Scientist: Let's start with the design before any changes. The target is a ferredoxin from a Candidatus Woesearchaeota archaeon, one of the small iron-sulfur proteins that carry electrons.
Target sequence: MKLILEQDKCIGCGACTNICPKHFKMRGIKSELIGGKKTKDGFEKEIGEVDKDVKDAVNSCPAMCILVK
The binder is a nanobody, and both chains are numbered sequentially.
Starting binder sequence: QVQLVESGGGLVQAGDSLTLSCAASGRTSSVHVYGWFRQHPGKEREFVASIFVSGGATYYADSVKGRFTISRDDVKNMVYLQMNSLKPEDTAVYYCAAQAVDYSEYEYVVDYYWGQGTQVTVSS

Co-folded model of the target and the binder:
């Protein structure tokens, strides 16, 4: 599975970094995907499973910037 | 899949108000958040406002706080953006957006949907 952060949509609310610090950290005023590869849309990385923290981060993001594919 | 259709855009004067509407159809039960983004000429889409389906919490970009209000009508599956005290800098194509979570028996998938956009032009 692929965890995707579209950084350009991120509004910097801090929800994902507080809820899922394993995968997200603040870089300046926006969130960044820890260990992610830079893409045209932001960052992405492969993950083995979608933990509750990831699901909670998705459900708490007001700018819809987190995708799982 | 979710379909989104915007309406209500147009040409207005600085200081005027305008209401945008977004009709949602399809698998709307999987949507957890609706929102509005806008795209200024030659720029990337930027976040304007969002509203969570559960609880109705709202969020706004700093540039529109106090002037814009997002709301939703659950019965009609409509999302609205009330835009007050419009400025020339609000000129953009406005897009309705929805993020849906599909939970299949084998996979967890999160994706989002866009409308076609509606032009808002604010003249001085």
How does it sit?

Colleague: CDR3 does much of the work. Binder Val110 lies against target Val58, Leu67 and Val68 and pairs backbone to backbone with Val68. Binder Tyr108 covers target Val50, Lys55 and Val68, while binder Tyr112 reaches Glu6, Lys9 and Leu67. In CDR2, binder Phe52 and Tyr59 rest on target Pro62, and the side chain of binder Ser50 hydrogen-bonds to that proline's backbone. In CDR1, binder His32 meets target Asn59. Binder framework residues Phe37 and Trp114 lie against target Lys9. One awkward spot is binder Glu44, close to target Asp8 with the same charge. All of this is modelled: a computer predicts the interfaces and judges binding from them, and nothing has been measured.

Scientist: Take p.Val110Ile in CDR3. Does it cost us anything in predicted binding?

Colleague: Yes, the model expects weaker binding, so the starting design stays the current lead. Val110 touches target Val58, Leu67 and Val68, but the isoleucine variant has no reliable predicted placement, so its contacts can't explain the loss. Perhaps the slightly larger side chain is a poor fit here.

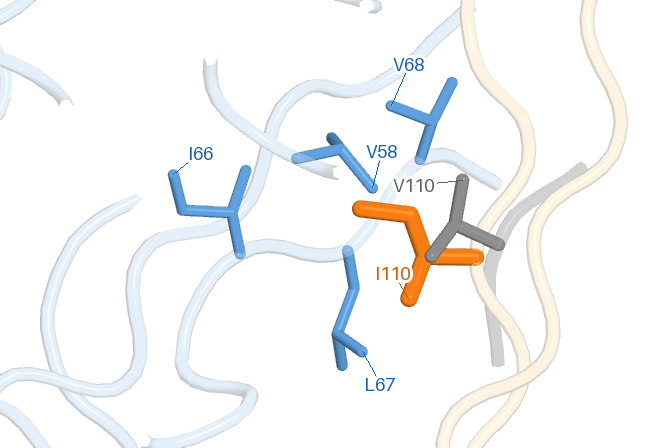
Close-up of p.Val110Ile laid onto the earlier design's pose, with the old side chain gray, the new one orange, and target Val58, Ile66, Leu67 and Val68 blue. Only one of the repeated predictions is pictured each time, with dashes for its possible hydrogen bonds; the description keeps to bonds found in a majority of the models.

Scientist: Does the p.Tyr59Leu variant, in CDR2, show enhanced predicted affinity over the current lead?

Colleague: No, it is predicted to be diminished, and the lead stands. Tyr59 rests on target Pro62. Leucine's placement is too uncertain to read contacts from; one possible factor is that it loses tyrosine's polar hydroxyl.

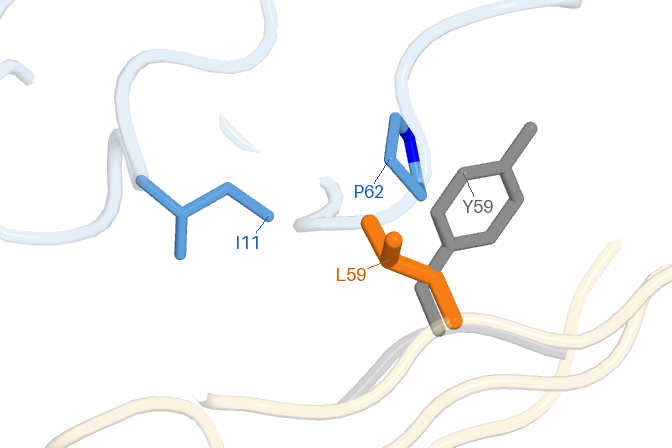
Close-up of p.Tyr59Leu, with target Ile11 and Pro62.

Scientist: How would p.Val109Ile together with p.Tyr112Asn, both in CDR3, change the predicted engagement?

Colleague: They strengthen it greatly in the model, and the pair becomes the current lead. Residue 109 only grazes target Val68 before and after. Tyr112 gives up its hydrogen bond to target Glu6 and its contact with Lys9 and Leu67; Asn112's side chain instead hydrogen-bonds to the backbone of target Met64. Binder Gln99 gains a bond to that same backbone. The compact, polar asparagine may suit this spot, but the two substitutions aren't separated here.

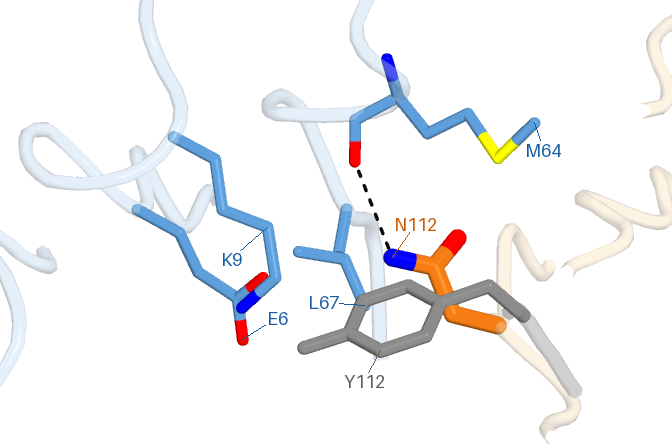
Close-up of p.Tyr112Asn, with target Glu6, Lys9, Met64 and Leu67.

Scientist: Characterise the predicted effect of p.Phe52Leu in CDR2 with p.Asn112Thr in CDR3.

Colleague: Unfavourable: predicted binding suffers, and the lead is unchanged. Phe52 sits against target Ser60 and Pro62, whereas Leu52 only brushes Asn59 and Pro62. Thr112 loses the hydrogen bond to the Met64 backbone and makes just light contact with target Met64 and Leu67. That lost bond is a plausible cause, though the pair can't assign blame.

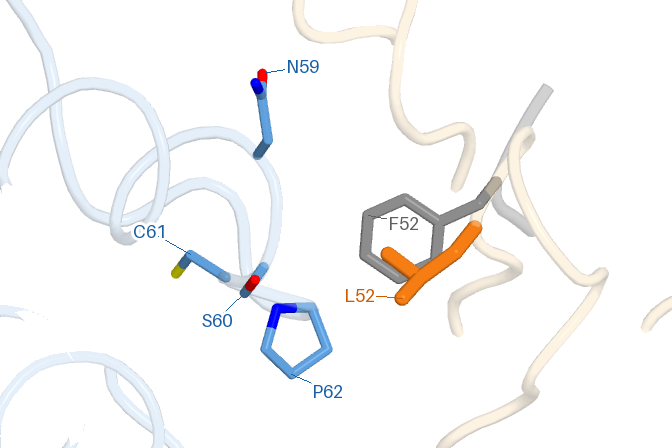
Close-up of p.Phe52Leu, with target Asn59, Ser60, Cys61 and Pro62.

Scientist: How does the variant with p.Tyr103Gln and p.Val110Phe, both in CDR3, stack up against the current lead on predicted binding?

Colleague: Far behind it, so neither is kept. Residue 103 has no steady target contact either way. Phe110 keeps the backbone pairing with target Val68 and touches Lys55 and Val58, but loses Leu67. Nearby, binder Gln99 drops its bond to the Met64 backbone and binder Tyr108 leaves Val68. A bulky ring at 110 may disturb its neighbours, though the double change leaves that open.

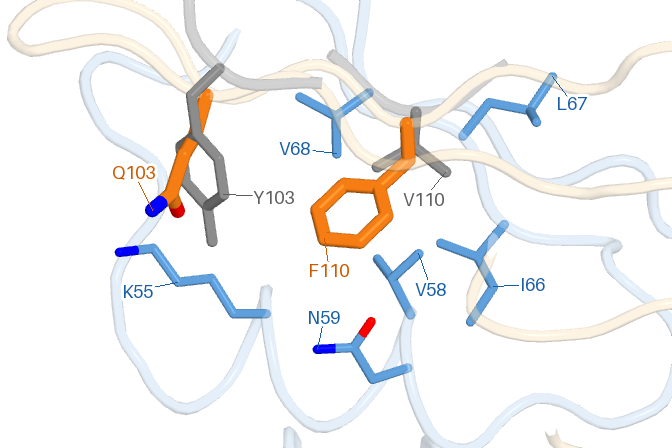
Close-up of p.Val110Phe and p.Tyr103Gln, with target Lys55, Val58, Asn59, Ile66, Leu67 and Val68.

Scientist: Give a verdict on p.Tyr59Thr: tighter, looser, or the same predicted binding?

Colleague: Tighter, by prediction, and it becomes the current lead. Both tyrosine and threonine rest on target Pro62, so the contacts alone don't explain the gain. Threonine is smaller yet keeps a hydroxyl, which may suit this spot better than leucine's purely greasy side chain.

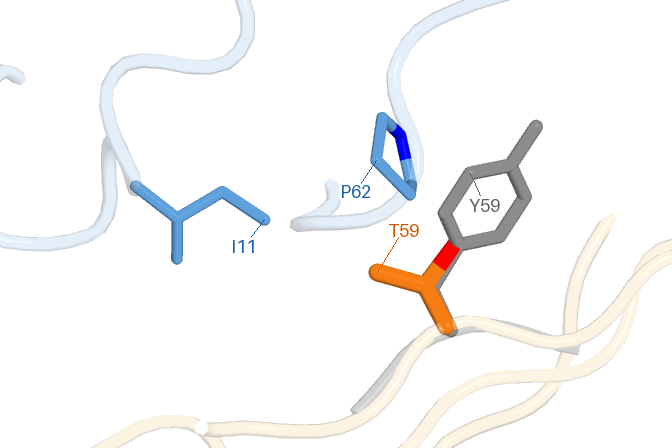
Close-up of p.Tyr59Thr, with target Ile11 and Pro62.

Scientist: Does p.Asp111Glu in CDR3 cost us anything in predicted binding?

Colleague: No clear cost; predicted binding holds about level, and the lead keeps Asp111. The aspartate forms a salt bridge with target Lys69, while the longer glutamate loses it and only skims Leu67. That salt bridge seems to add little in the model.

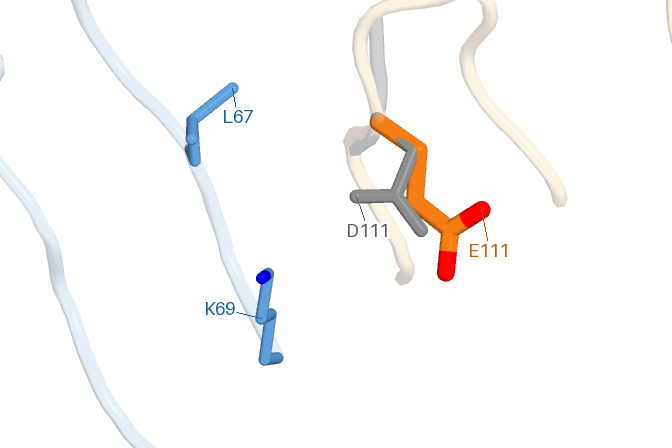
Close-up of p.Asp111Glu, with target Leu67 and Lys69.

Scientist: Does the variant with p.Ala98Glu and p.Tyr108Ile, both in CDR3, show enhanced predicted affinity?

Colleague: No, it is greatly diminished in the model and set aside. Ala98 lightly touches target Met64, and Tyr108 covers Val50, Lys55 and Val68. Neither replacement has a trustworthy placement. Losing the aromatic ring or adding a charge could each hurt, and the pair doesn't say which.

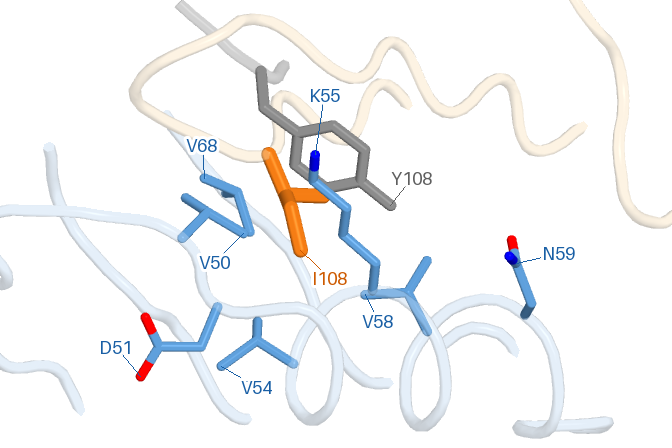
Close-up of p.Tyr108Ile laid onto the earlier design's pose, with target Val50, Asp51, Val54, Lys55, Val58, Asn59 and Val68.

Scientist: How would p.His32Asn in CDR1 change the predicted engagement?

Colleague: It weakens it, so His32 stays. Histidine lies against target Val58 and Asn59; asparagine meets both only lightly. Binder Phe52 also shifts, gaining Asn59 and losing Cys61. The smaller side chain probably covers less of the target.

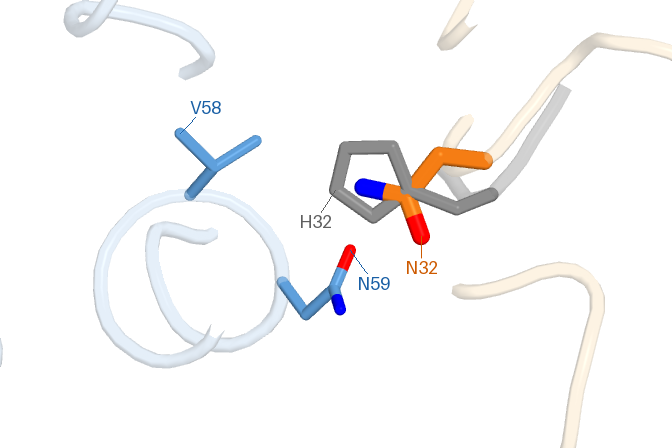
Close-up of p.His32Asn, with target Val58 and Asn59.

Scientist: Characterise the predicted effect of p.Tyr34Leu in CDR1 with p.Val110Tyr in CDR3.

Colleague: Unfavourable: predicted binding drops, and the lead stands. Residue 34 grazes target Met64 before and after. Tyr110 keeps the backbone pairing with Val68 and gains a hydrogen bond to target Asn59, but loses Leu67. Meanwhile binder His32 leaves Val58, and binder Tyr108 leaves Val50 and Val68. Size at 110 is again a possible culprit, not an isolated one.

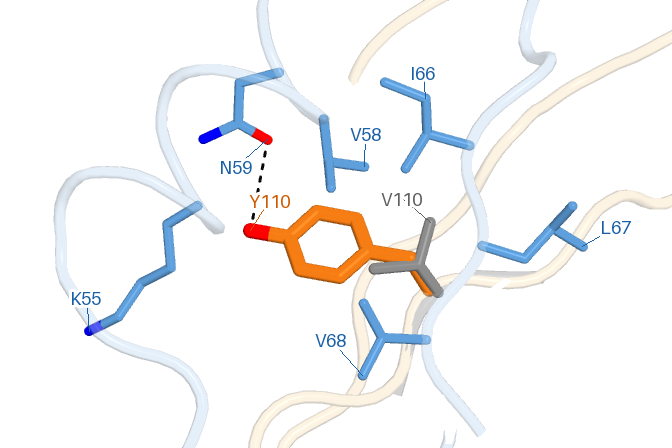
Close-up of p.Val110Tyr, with target Lys55, Val58, Asn59, Ile66, Leu67 and Val68.

Scientist: How does the p.Phe52Arg variant stack up against the current lead on predicted binding?

Colleague: Roughly level, so the lead keeps Phe52. The phenylalanine's contacts with target Ser60, Cys61 and Pro62 give way to a side-chain hydrogen bond to the backbone of Asn59. The new polar contact may offset the lost greasy one.

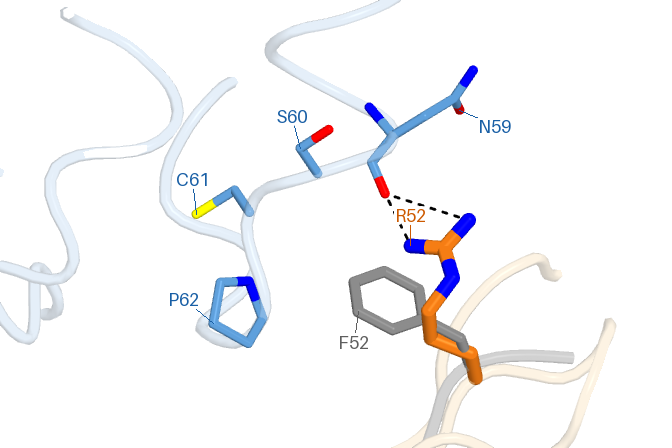
Close-up of p.Phe52Arg, with target Asn59, Ser60, Cys61 and Pro62.

Scientist: A verdict on p.Tyr103Asp in CDR3: tighter, looser, or the same predicted binding?

Colleague: Tighter in the model, and it becomes the current lead. Tyr103 has no steady target contact, whereas Asp103 forms a salt bridge with target Lys55. The opposite charges likely account for the gain.

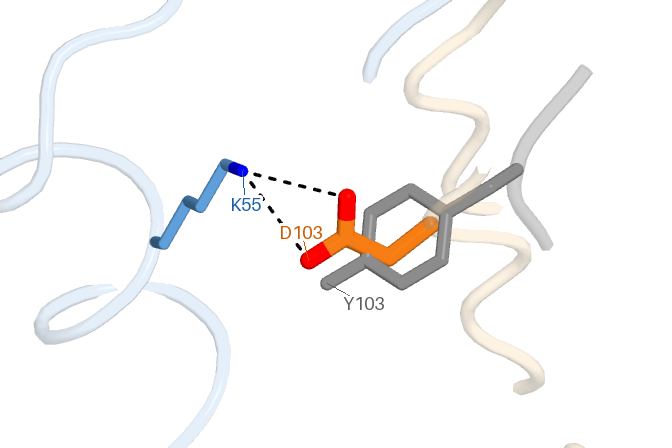
Close-up of p.Tyr103Asp, with target Lys55.

Scientist: Does p.Asn112Tyr, keeping Ile109, cost us anything in predicted binding?

Colleague: Yes, predicted binding is lost, and Asn112 stays. Tyrosine makes hydrogen bonds to target Glu6 and Lys9 and lies against both and Leu67, but the bond to the Met64 backbone goes. More contact isn't better here; that one bond may matter more. This also isolates position 112, supporting asparagine's part in the earlier paired gain.

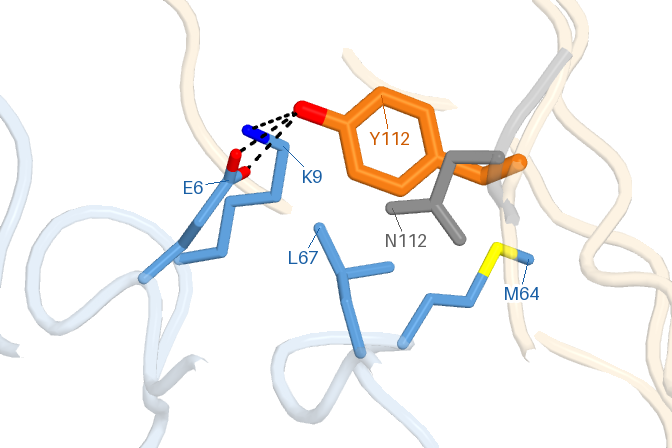
Close-up of p.Asn112Tyr, with target Glu6, Lys9, Met64 and Leu67.

Scientist: Does the p.Phe52Asn variant show enhanced predicted affinity?

Colleague: No, it is comparable, and the lead is unchanged. Asn52 loses the contacts with target Ser60, Cys61 and Pro62 and settles on nothing steady, while binder Phe37 gains Met64. Phe52's contacts apparently contribute little to the prediction.

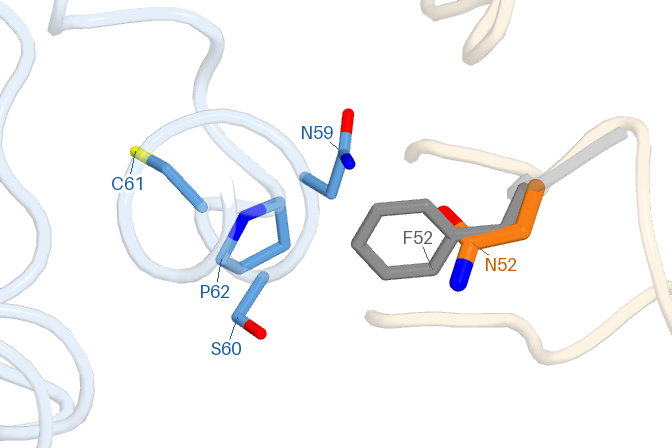
Close-up of p.Phe52Asn, with target Asn59, Ser60, Cys61 and Pro62.

Scientist: How would p.Gln99Asp with p.Tyr108Ala, both in CDR3, change the predicted engagement?

Colleague: They weaken it severely in the model, and neither is kept. Gln99's side chain hydrogen-bonds to the backbones of target Met64 and Ile66, and Tyr108 covers Val50, Lys55 and Val68. The replacements can't be placed reliably. Alanine is far smaller than tyrosine, which may matter, but the two effects are tangled.

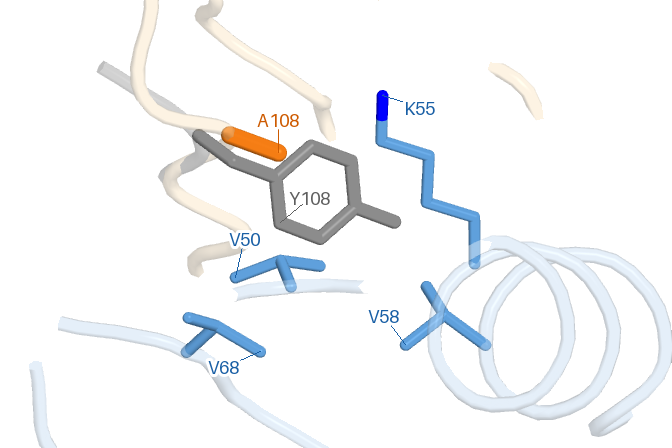
Close-up of p.Tyr108Ala, with target Val50, Lys55, Val58 and Val68.

Scientist: Characterise the predicted effect of p.His32Leu in CDR1 with p.Val110Met in CDR3.

Colleague: Strongly unfavourable: predicted binding falls far, and the lead holds. His32 meets target Asn59, and Val110 touches Val58, Leu67 and Val68. With neither new side chain confidently placed, the contacts give no explanation. Leucine's lack of polarity and methionine's length are both possible factors.

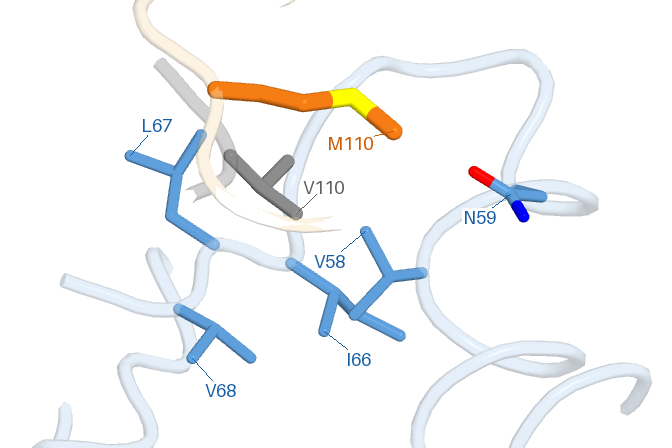
Close-up of p.Val110Met, with target Val58, Asn59, Ile66, Leu67 and Val68.

Scientist: How does the variant with p.Phe52Arg and p.Gln99Arg stack up against the current lead on predicted binding?

Colleague: Far behind it, so the lead stays. Arg52 again bonds to the Asn59 backbone. Arg99 swaps the bonds to the Met64 and Ile66 backbones for one to Val58's, while touching Val58 and Met64. Binder His32 loses Asn59 and binder Ala97 loses Met64, though Phe37 gains Met64. Since p.Phe52Arg alone is about level, suspicion falls on the large, charged Arg99.

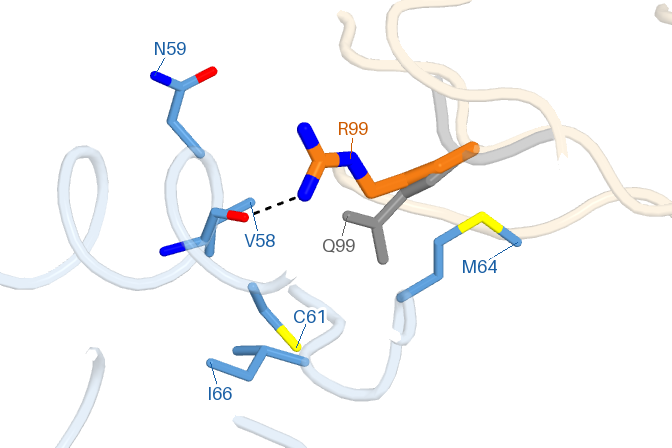
Close-up of p.Gln99Arg, with target Val58, Asn59, Cys61, Met64 and Ile66.

Scientist: So where does that leave the design?

Colleague: The best design carries p.Tyr59Thr, p.Tyr103Asp, p.Val109Ile and p.Tyr112Asn, and is predicted to bind far better than the start.
Final binder sequence: QVQLVESGGGLVQAGDSLTLSCAASGRTSSVHVYGWFRQHPGKEREFVASIFVSGGATTYADSVKGRFTISRDDVKNMVYLQMNSLKPEDTAVYYCAAQAVDDSEYEYIVDNYWGQGTQVTVSS

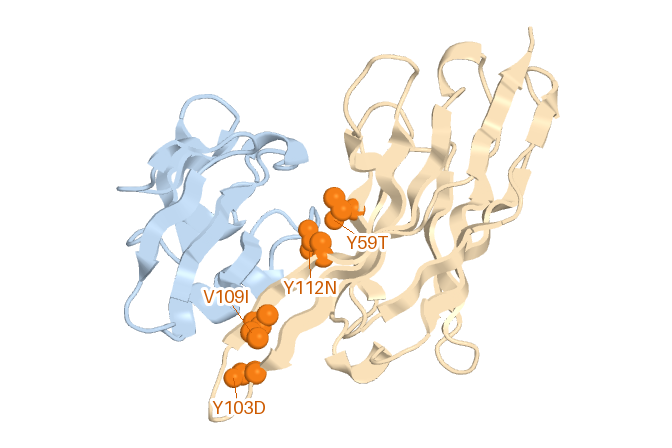
The whole final complex, with the target pale blue, the binder pale orange, and the side chains that differ from the start as orange spheres.

Scientist: What does this target want from a binder?

Colleague: The predictions favor a CDR3 that fits closely along target Met64 to Val68. Position 112 wants asparagine, bonded to the Met64 backbone; tyrosine does worse alone, and threonine does worse in a pair. Position 110 favors valine: isoleucine loses alone, and phenylalanine, tyrosine and methionine lose in pairs. Keeping Gln99 and Tyr108 looks wise, though their replacements were tried only alongside other changes. An acid at 103 suits target Lys55, yet the Asp111 salt bridge with Lys69 seems dispensable, so a charge pair is no guaranteed gain. In CDR2, small, polar threonine at 59 beats tyrosine, while leucine falls short of it. Position 52 tolerates arginine or asparagine. In CDR1, histidine at 32 is preferred over asparagine. Above all, avoid enlarging Val110 or trading the Met64 backbone bond for broader contact.